Reading a Binder Interface on a MoaD/ThiS Family Protein

One phenylalanine, close to the target's tail end, gives this site its character: a large aromatic side chain followed by a serine and two glycines. The target is a MoaD/ThiS family protein from Chitinophagaceae, and the sequence used may be one domain of it. Proteins of this family are small sulfur carriers that end in a Gly-Gly tail. The binder is a small helical protein of 74 residues.

Everything said here about structure and binding is calculated, not measured, and whether any of these designs really binds is unknown.

Target sequence: MGLSILAFGQVAEITGTTFSFDHVVDTNALKLALEKAFPALQHVRYTIAVDKNTIIANTLLNENAVVALLPPFSGG
Starting binder: MSEKLELVLFYARLFLKEFASTMSDDELIRNFYNILSLKGDGGERFFKEVLSDEDFKIFKKEFRKLIKEFKAAQ

Modelled complex:
Amino acid sequence: MGLSILAFGQVAEITGTTFSFDHVVDTNALKLALEKAFPALQHVRYTIAVDKNTIIANTLLNENAVVALLPPFSGG
Amino acid sequence: MSEKLELVLFYARLFLKEFASTMSDDELIRNFYNILSLKGDGGERFFKEVLSDEDFKIFKKEFRKLIKEFKAAQ
Repeated sequence: MGLSILAFGQVAEITGTTFSFDHVVDTNALKLALEKAFPALQHVRYTIAVDKNTIIANTLLNENAVVALLPPFSGG
Repeated sequence: MSEKLELVLFYARLFLKEFASTMSDDELIRNFYNILSLKGDGGERFFKEVLSDEDFKIFKKEFRKLIKEFKAAQ
């Protein structure tokens, strides 16, 4: 079972708006895996939200976690 | 309400928390749609790819309701 990811704006231009992604244990691992799969993300700022909560620190990902990739509201 | 609609409204609440006190209703709508836009299309492609027509109608109504709520809380 994989992660369900929704991306917005300039992030979505790189990844697509909705997609499934292989499960990883936490959000630090997710960031590394996403940037490996989509190298252009290394040059774009974005915030990760898990189950409708923006993260402030490394966060464990449940098997069925819903993830959003949120570009900043200014500059990006 | 679909899960994707809930996620779009979640992002809208984050946006309104930051900007509702400093922008007119029309500015809030234009700026949020621009944030969602793909290659400057005013959000057209994002909404077509992510939300059903029914959910888009719900989003429009709920976003305007949220604008009023955030401004009333100022």

The distinctive residue is target Phe73. In the starting model, the binder's helix 1 lays Tyr11, Leu14, Phe15 and Phe19 against it, and Ile35 of helix 2 joins them. Further along helix 1, binder Phe10 covers target Ala49, Lys52, Asn53 and Thr54, while binder Glu6 forms a salt bridge with target Lys52. On another side, binder Leu36 and Phe46 meet target Phe8, and binder Glu49 hydrogen-bonds to target Thr17.

Each candidate below changes the reference, meaning the best design so far. A candidate that ranks better becomes the new reference; otherwise the reference stays as it is. Pause at each question before reading on.

1. Candidate 1 makes the edits F19Y in helix 1 and E49M in helix 3. How does the pair fare?
Prediction: the pair is computed to be unfavorable, so the reference stays. Binder Tyr19 still rests against target Phe73, as Phe19 did. Binder Glu49 had both a hydrogen bond and packing at target Thr17, whereas Met49 only grazes it. A likely factor is that methionine's side chain cannot replace glutamate's hydrogen bond, though the two edits are not tested apart.

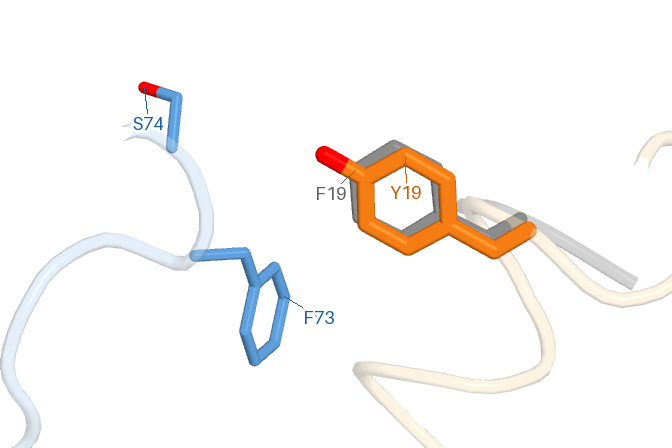
The edit F19Y beside target Phe73 and Ser74, with the old side chain gray, the new one orange and the target's residues blue. These views use one predicted model apiece and draw its polar contacts as dashes; the text counts only contacts that most of the models share.

2. Candidate 2 combines F10N in helix 1 with K39Q in the loop after helix 2. What follows?
Prediction: unfavorable, by computation, and neither edit is kept. Binder Phe10 spanned target Ala49, Lys52, Asn53 and Thr54; Asn10 keeps only Lys52, adding a side-chain hydrogen bond to its backbone. At position 39, the binder's own backbone still bonds to target Glu13. The smaller, polar asparagine probably covers this patch less well than an aromatic ring.

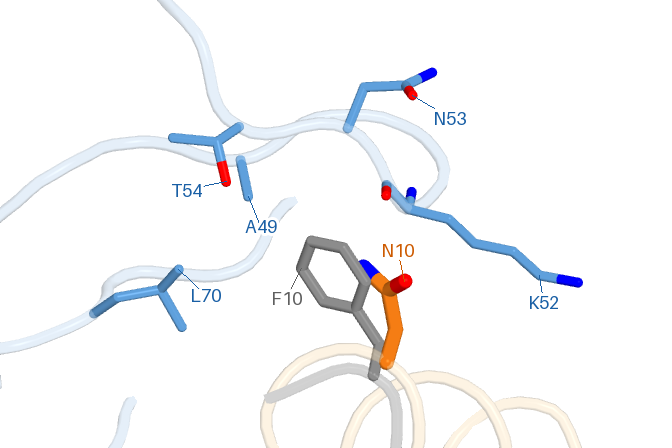
The edit F10N near target Ala49, Lys52, Asn53, Thr54 and Leu70.

3. Candidate 3 carries F15M in helix 1 and F47L in helix 3. Does the reference change?
Prediction: this pair is computed to be favorable, and both edits go into the new reference. Binder Met15 stays against target Phe73, as Phe15 was; position 47 has no lasting contact with the target before or after. Elsewhere, binder Tyr11 gains target Pro71, while binder Leu38 loses Ala12 and Glu13. Methionine is also nonpolar, which fits the retained contact, but the contacts do not explain the gain.

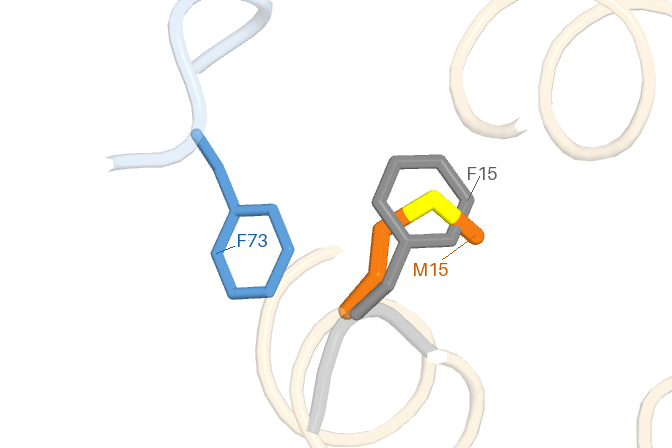
The edit F15M beside target Phe73.

4. Candidate 4 tries E3P, near the start of helix 1, with E49I in helix 3. What is the result?
Prediction: strongly unfavorable as computed; the reference holds. Binder Glu3 lay against target Val66, and Pro3 has no lasting contact. Binder Ile49 still touches target Thr17, but the hydrogen bond from Glu49 is gone. Isoleucine's nonpolar side chain cannot make that bond, which may contribute. How much belongs to the proline is unresolved.

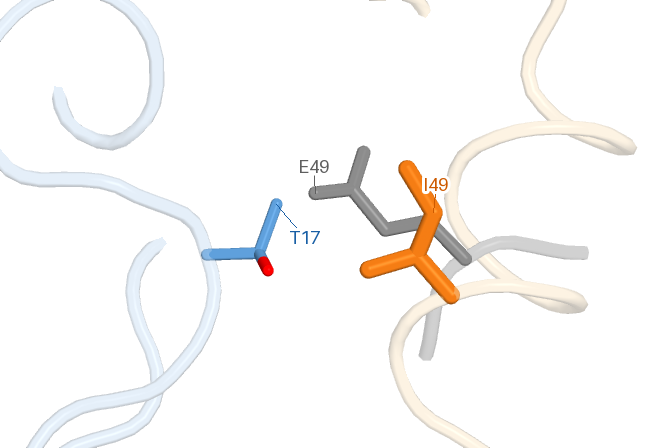
The edit E49I beside target Thr17.

5. Candidate 5 pairs I35V in helix 2 with F46H in helix 3. Where does it land?
Prediction: the computed effect is unfavorable by a wide margin, and the reference is unchanged. Binder Val35 keeps the contact with target Phe73 that Ile35 had. Binder Phe46 touched target Phe8 and Thr17; His46 keeps only Thr17. Binder Glu49 and Val50 also lose packing there. Histidine is more polar than phenylalanine, so it may suit the aromatic Phe8 less well.

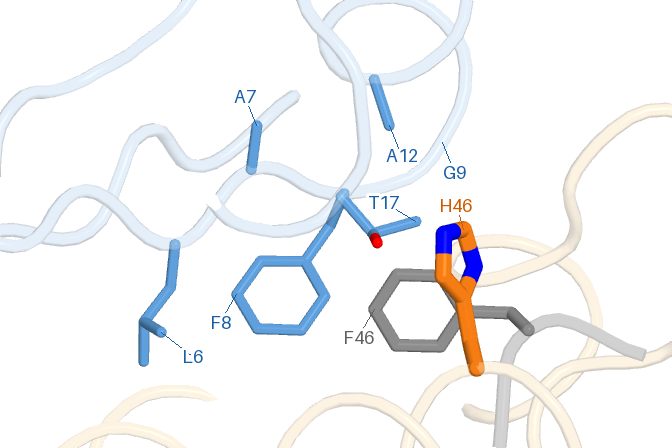
The edit F46H near target Leu6, Ala7, Phe8, Gly9, Ala12 and Thr17.

6. Candidate 6 makes M15V and F19Y, both in helix 1. What do they do together?
Prediction: together they are computed to be highly unfavorable, and Met15 and Phe19 remain. Yet binder Val15 still meets target Phe73, and binder Tyr19 appears to gain: its side chain hydrogen-bonds to the backbone of target Phe73 and Gly75, and it also touches Ser74. The contacts do not explain the large loss. Added hydrogen bonds are evidently no guarantee of a better computed result.

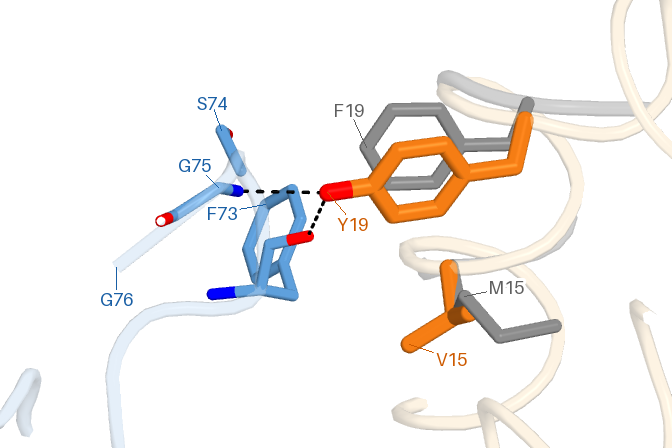
The edits F19Y and M15V near target Phe73, Ser74, Gly75 and Gly76.

7. Candidate 7 places F10Y and F19K in helix 1. What should the reader expect?
Prediction: a heavily unfavorable result, as computed, with no change to the reference. Binder Tyr10 holds on to target Lys52, Asn53 and Thr54, adds Leu70 and hydrogen-bonds to Thr54, but loses Ala49. Binder Lys19 loses the contact Phe19 made with target Phe73. Binder Glu6 also loses its salt bridge with target Lys52. A charged lysine is probably a poor stand-in for an aromatic ring beside Phe73, though F10Y is not cleared of blame.

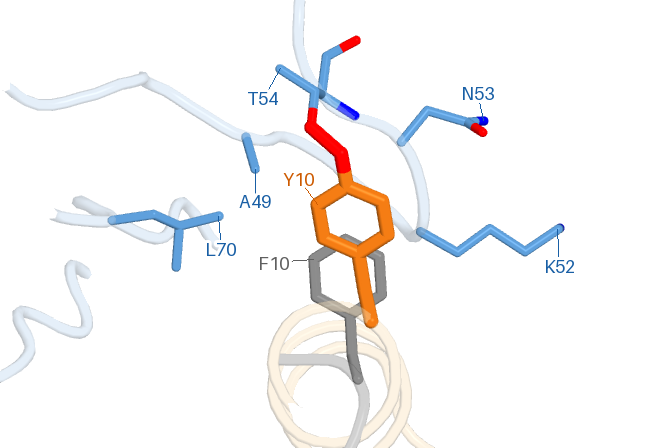
The edit F10Y near target Ala49, Lys52, Asn53, Thr54 and Leu70.

8. Candidate 8 introduces L36R in helix 2 and F46Q in helix 3. Is anything gained?
Prediction: computed to be unfavorable, and by a lot; the reference stays put. Binder Leu36 and Phe46 both met target Phe8, and neither replacement does. Arg36 only brushes target Ser74. Gln46 keeps Thr17 and makes a side-chain hydrogen bond to the backbone of Gly9. Replacing two nonpolar side chains with polar ones likely leaves Phe8 poorly matched.

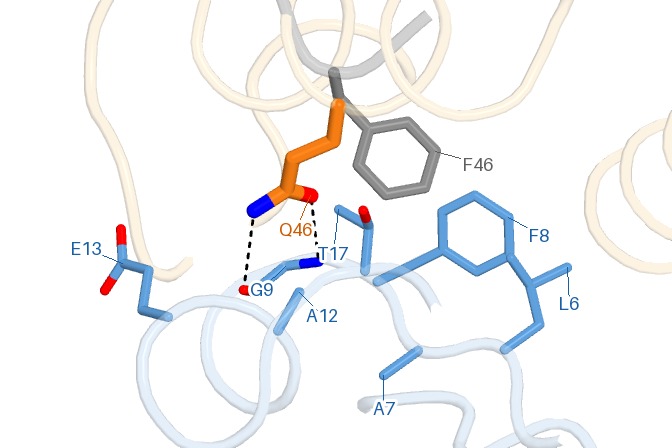
The edit F46Q near target Leu6, Ala7, Phe8, Gly9, Ala12, Glu13 and Thr17.

9. Candidate 9 joins I35W in helix 2 to L38S in the following loop. What becomes of the complex?
Prediction: the pair is computed to be very unfavorable, and it is dropped. In the reference, binder Ile35 rests against target Phe73 and binder Leu38 against target Gly9. For the candidate, the model gives no arrangement reliable enough to read contacts from. Tryptophan's bulk and serine's polarity are both possible causes, but nothing here separates them.

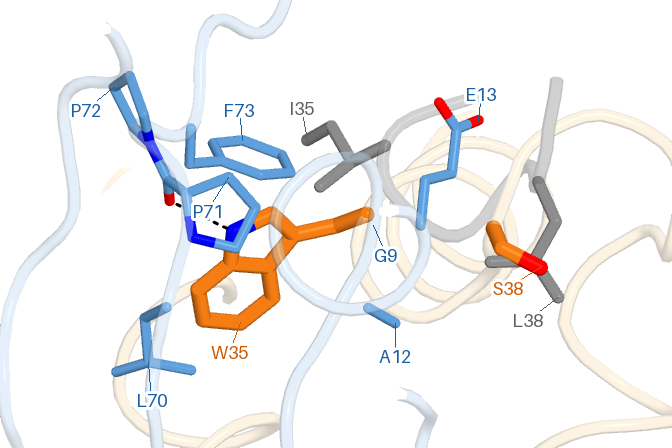
The edits I35W and L38S near target Gly9, Ala12, Glu13, Leu70, Pro71, Pro72 and Phe73.

10. Candidate 10 makes K4S and L7E in helix 1. Does new charge help?
Prediction: no; the computed effect is markedly unfavorable, and the reference remains. Binder Lys4 sat against target Thr18, while Ser4 makes only marginal contact. Binder Glu7 still lies against target Leu6 and Val66 and gains a salt bridge with Lys52, as does binder Glu3. Target Lys52 already had Glu6 as a partner, and a charged side chain placed against nonpolar Leu6 and Val66 probably costs more than it returns.

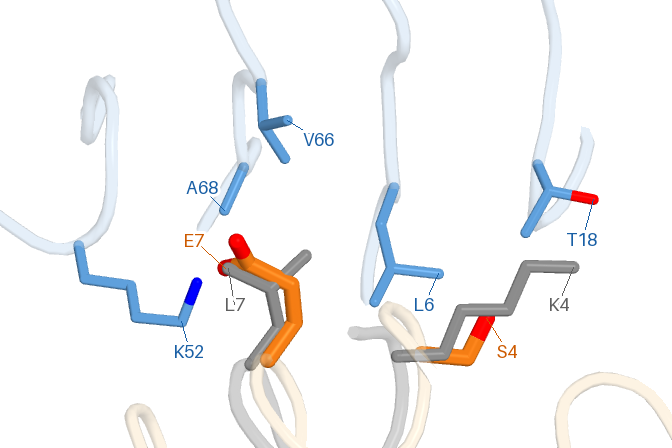
The edits L7E and K4S near target Leu6, Thr18, Lys52, Val66 and Ala68.

11. Candidate 11 swaps two aromatics of helix 1 for leucine, F10L and F19L. How does that compare?
Prediction: it is computed to be unfavorable, so both phenylalanines stay. Binder Leu10 keeps target Lys52 but loses Ala49, Asn53 and Thr54. Binder Leu19 has no lasting contact, where Phe19 met target Phe73. Binder Glu49 also loses target Thr17. Leucine is nonpolar but smaller and without a ring, which may explain the reduced coverage.

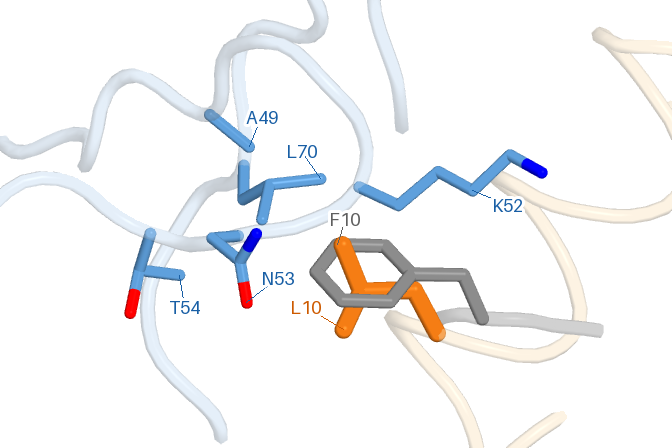
The edit F10L near target Ala49, Lys52, Asn53, Thr54 and Leu70.

12. Candidate 12 combines E6V with F19W, again in helix 1. What is the outcome?
Prediction: a large unfavorable shift is computed, leaving the reference as it was. Binder Val6 still touches target Lys52 but has lost the salt bridge of Glu6. Binder Trp19 remains against target Phe73. Binder Glu49 and Val50 lose packing at target Thr17. Valine carries no charge to pair with lysine, a plausible part of the loss, although F19W may share in it.

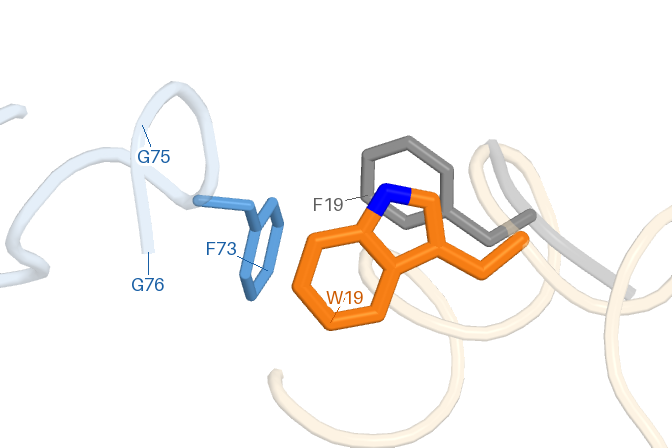
The edit F19W near target Phe73, Gly75 and Gly76.

13. Candidate 13 brings L38V in the loop and V50N in helix 3. What changes?
Prediction: the result is computed to be far on the unfavorable side, and neither edit is adopted. Binder Leu38 leaves target Gly9, and Val38 has only slight contact with Glu13. Binder Val50 lay against target Leu6 and Thr17; Asn50 loses Leu6 and just reaches Thr17. The hydrogen bonds from binder Lys39 and Glu49 disappear too. Polar asparagine is probably a weak match for nonpolar Leu6.

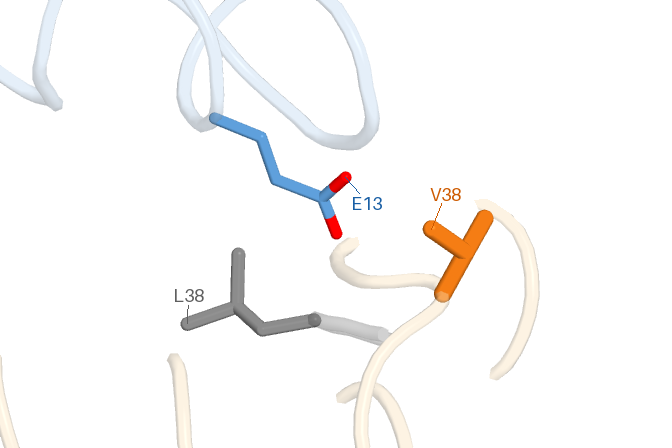
The edit L38V near target Glu13, with the old binder laid onto the new pose.

14. Candidate 14 applies K4R in helix 1, L36I in helix 2 and K65R in helix 4. Do these close substitutions matter?
Prediction: they are computed to be favorable as a set, and all three enter the reference. Binder Arg4 keeps target Thr18. Binder Ile36 keeps target Phe8 and gains a backbone-to-backbone hydrogen bond with Gly9. Position 65 does not contact the target either way. The hydrogen bond from binder Glu49 to target Thr17 is lost, yet the design still improves. Each edit preserves charge or nonpolar character, which may be why the contacts survive; which one helps is unknown.

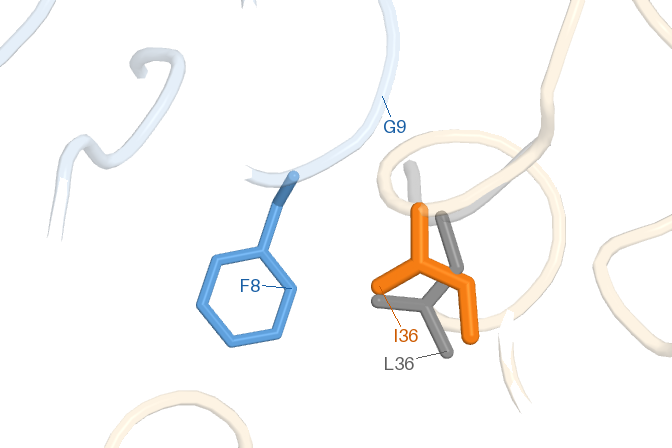
The edit L36I beside target Phe8 and Gly9.

15. Candidate 15 makes Y11H in helix 1 and N31S in helix 2. What happens now?
Prediction: strongly unfavorable, on the computed ranking, and the reference is kept. Binder Tyr11 touched target Phe8, Leu70, Pro71 and Phe73, and its side chain hydrogen-bonded to the backbone of Pro71. His11 loses both Phe73 and that bond. Binder Asn31 had only slight contact with target Ser74 and Gly76, and Ser31 has none. Histidine's smaller ring may cover less of this surface.

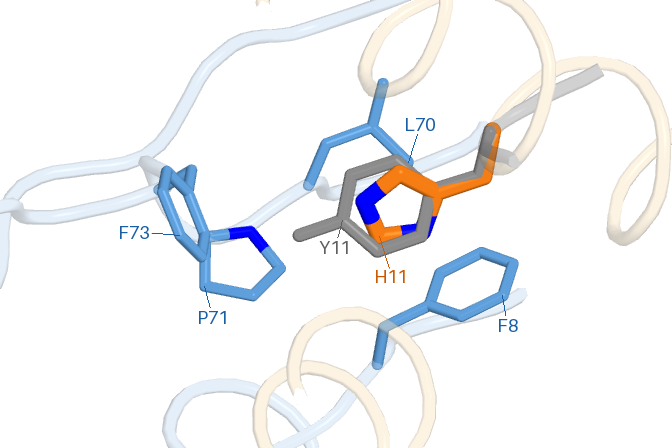
The edit Y11H near target Phe8, Leu70, Pro71 and Phe73.

16. Candidate 16 has R4H in helix 1 and I35A in helix 2. Is less side chain a handicap?
Prediction: not here; the pair is computed to be favorable, and both edits join the reference. Binder His4 still meets target Thr18. Binder Ala35 keeps target Phe73 but gives up Pro71. Binder Asn31 gains a hydrogen bond to target Ser74, and Glu49 regains its bond to Thr17. A small nonpolar side chain appears sufficient beside Phe73 at position 35, though the edits' shares are unknown.

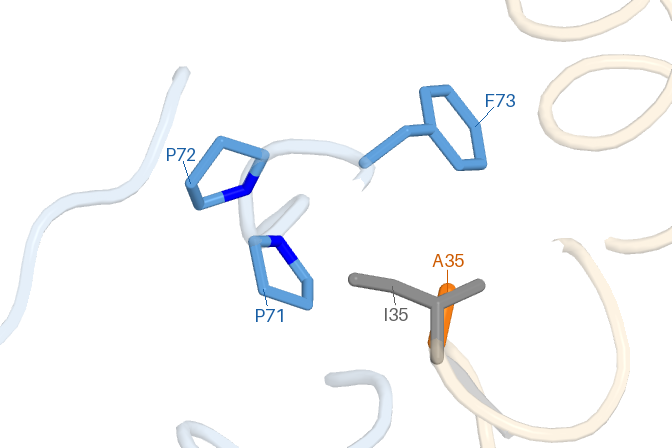
The edit I35A near target Pro71, Pro72 and Phe73.

17. Candidate 17 returns position 4 to arginine with H4R and adds E49Q in helix 3. Which way does it go?
Prediction: the combination is computed to be unfavorable, so His4 and Glu49 stay. Binder Arg4 still touches target Thr18, and Gln49 keeps the hydrogen bond to Thr17. Binder Leu14 even regains target Phe73, while Asn31 loses its bond to Ser74. These mixed changes do not account for the result.

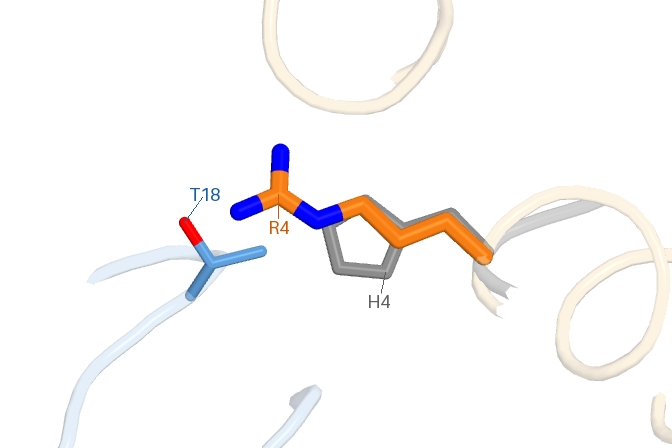
The edit H4R beside target Thr18.

18. Candidate 18 tests L38I in the loop alongside E49Q. What is the verdict?
Prediction: unfavorable once more by computation, with the reference unaltered. Binder Leu38 rested against target Gly9; Ile38 turns to Ala12 and Glu13 instead. Gln49 now only skims target Thr17 and forms no hydrogen bond, unlike in candidate 17. The lost bond may matter, but the exchange at position 38 cannot be ruled out.

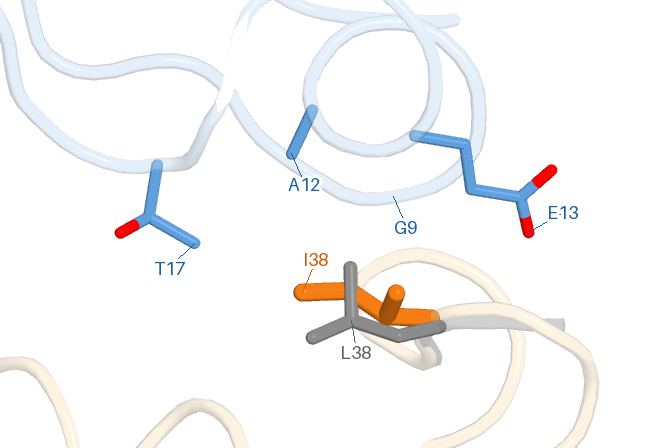
The edit L38I near target Gly9, Ala12, Glu13 and Thr17.

19. Candidate 19 enlarges the loop residue with L38F and adds E49H. Does broader contact pay?
Prediction: the pair is computed to be unfavorable, and the reference is retained. Binder Phe38 gives up target Gly9 for Ala12, Glu13 and Thr17, and His49 both hydrogen-bonds to and packs against Thr17. Against that, binder Asn31 loses its bond to target Ser74, and Lys39 loses packing on Glu13. The contacts offer no clear reason for the poorer ranking.

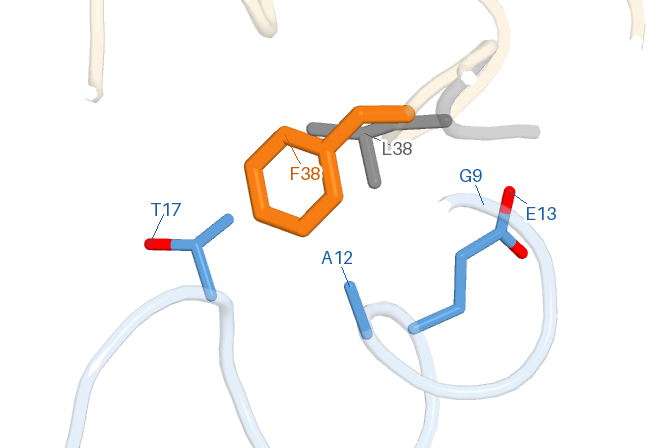
The edit L38F near target Gly9, Ala12, Glu13 and Thr17.

The best design overall is therefore the reference set by candidate 16. Relative to the starting binder it carries K4H, F15M, I35A, L36I, F47L and K65R, and it is computed to be far more favorable.

Final binder: MSEHLELVLFYARLMLKEFASTMSDDELIRNFYNAISLKGDGGERFLKEVLSDEDFKIFKKEFRRLIKEFKAAQ

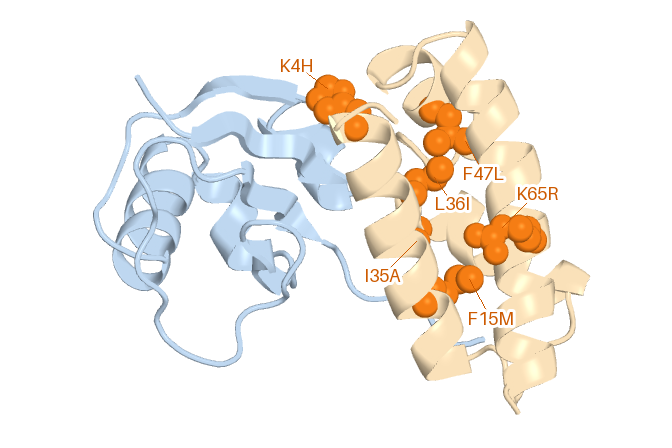
The whole final complex, with the target pale blue, the binder pale orange, and the side chains that differ from the start shown as orange spheres.

What does this target want from a binder? The predictions favor a broad nonpolar face on helix 1. Phe10 serves the patch from target Ala49 to Thr54, and its Asn, Tyr and Leu replacements all sit in unfavorable pairs. Tyr11, Met15 and Phe19 gather around target Phe73. Tyr, Trp, Leu and Lys at position 19 never appear in a favored candidate, even though Tyr and Trp keep that contact. At position 35, alanine is the favored choice; valine and tryptophan each appear in strongly unfavorable pairs.

Target Phe8 and Leu6 call for nonpolar partners: Leu7, Ile36, Phe46 and Val50. Charged or polar replacements there all belong to strongly unfavorable candidates. Target Lys52 favors an acidic partner, with Glu6 in place, but adding a second acid at position 7 does not help.

Some lessons need more caution. Glu49 outlasts every replacement tried, yet its hydrogen bond to target Thr17 is absent from one favored design. Leu38 likewise outlasts Ser, Val, Ile and Phe, even when the substitute touches more of the target. Position 4 accepts Lys, Arg or His against target Thr18, with serine in a strongly unfavorable pair. Since every candidate combines edits, these are leanings, not isolated effects. The predictions favor keeping the aromatic and nonpolar core, preserving the Glu6 pairing, and not treating an extra contact or hydrogen bond as an improvement in itself.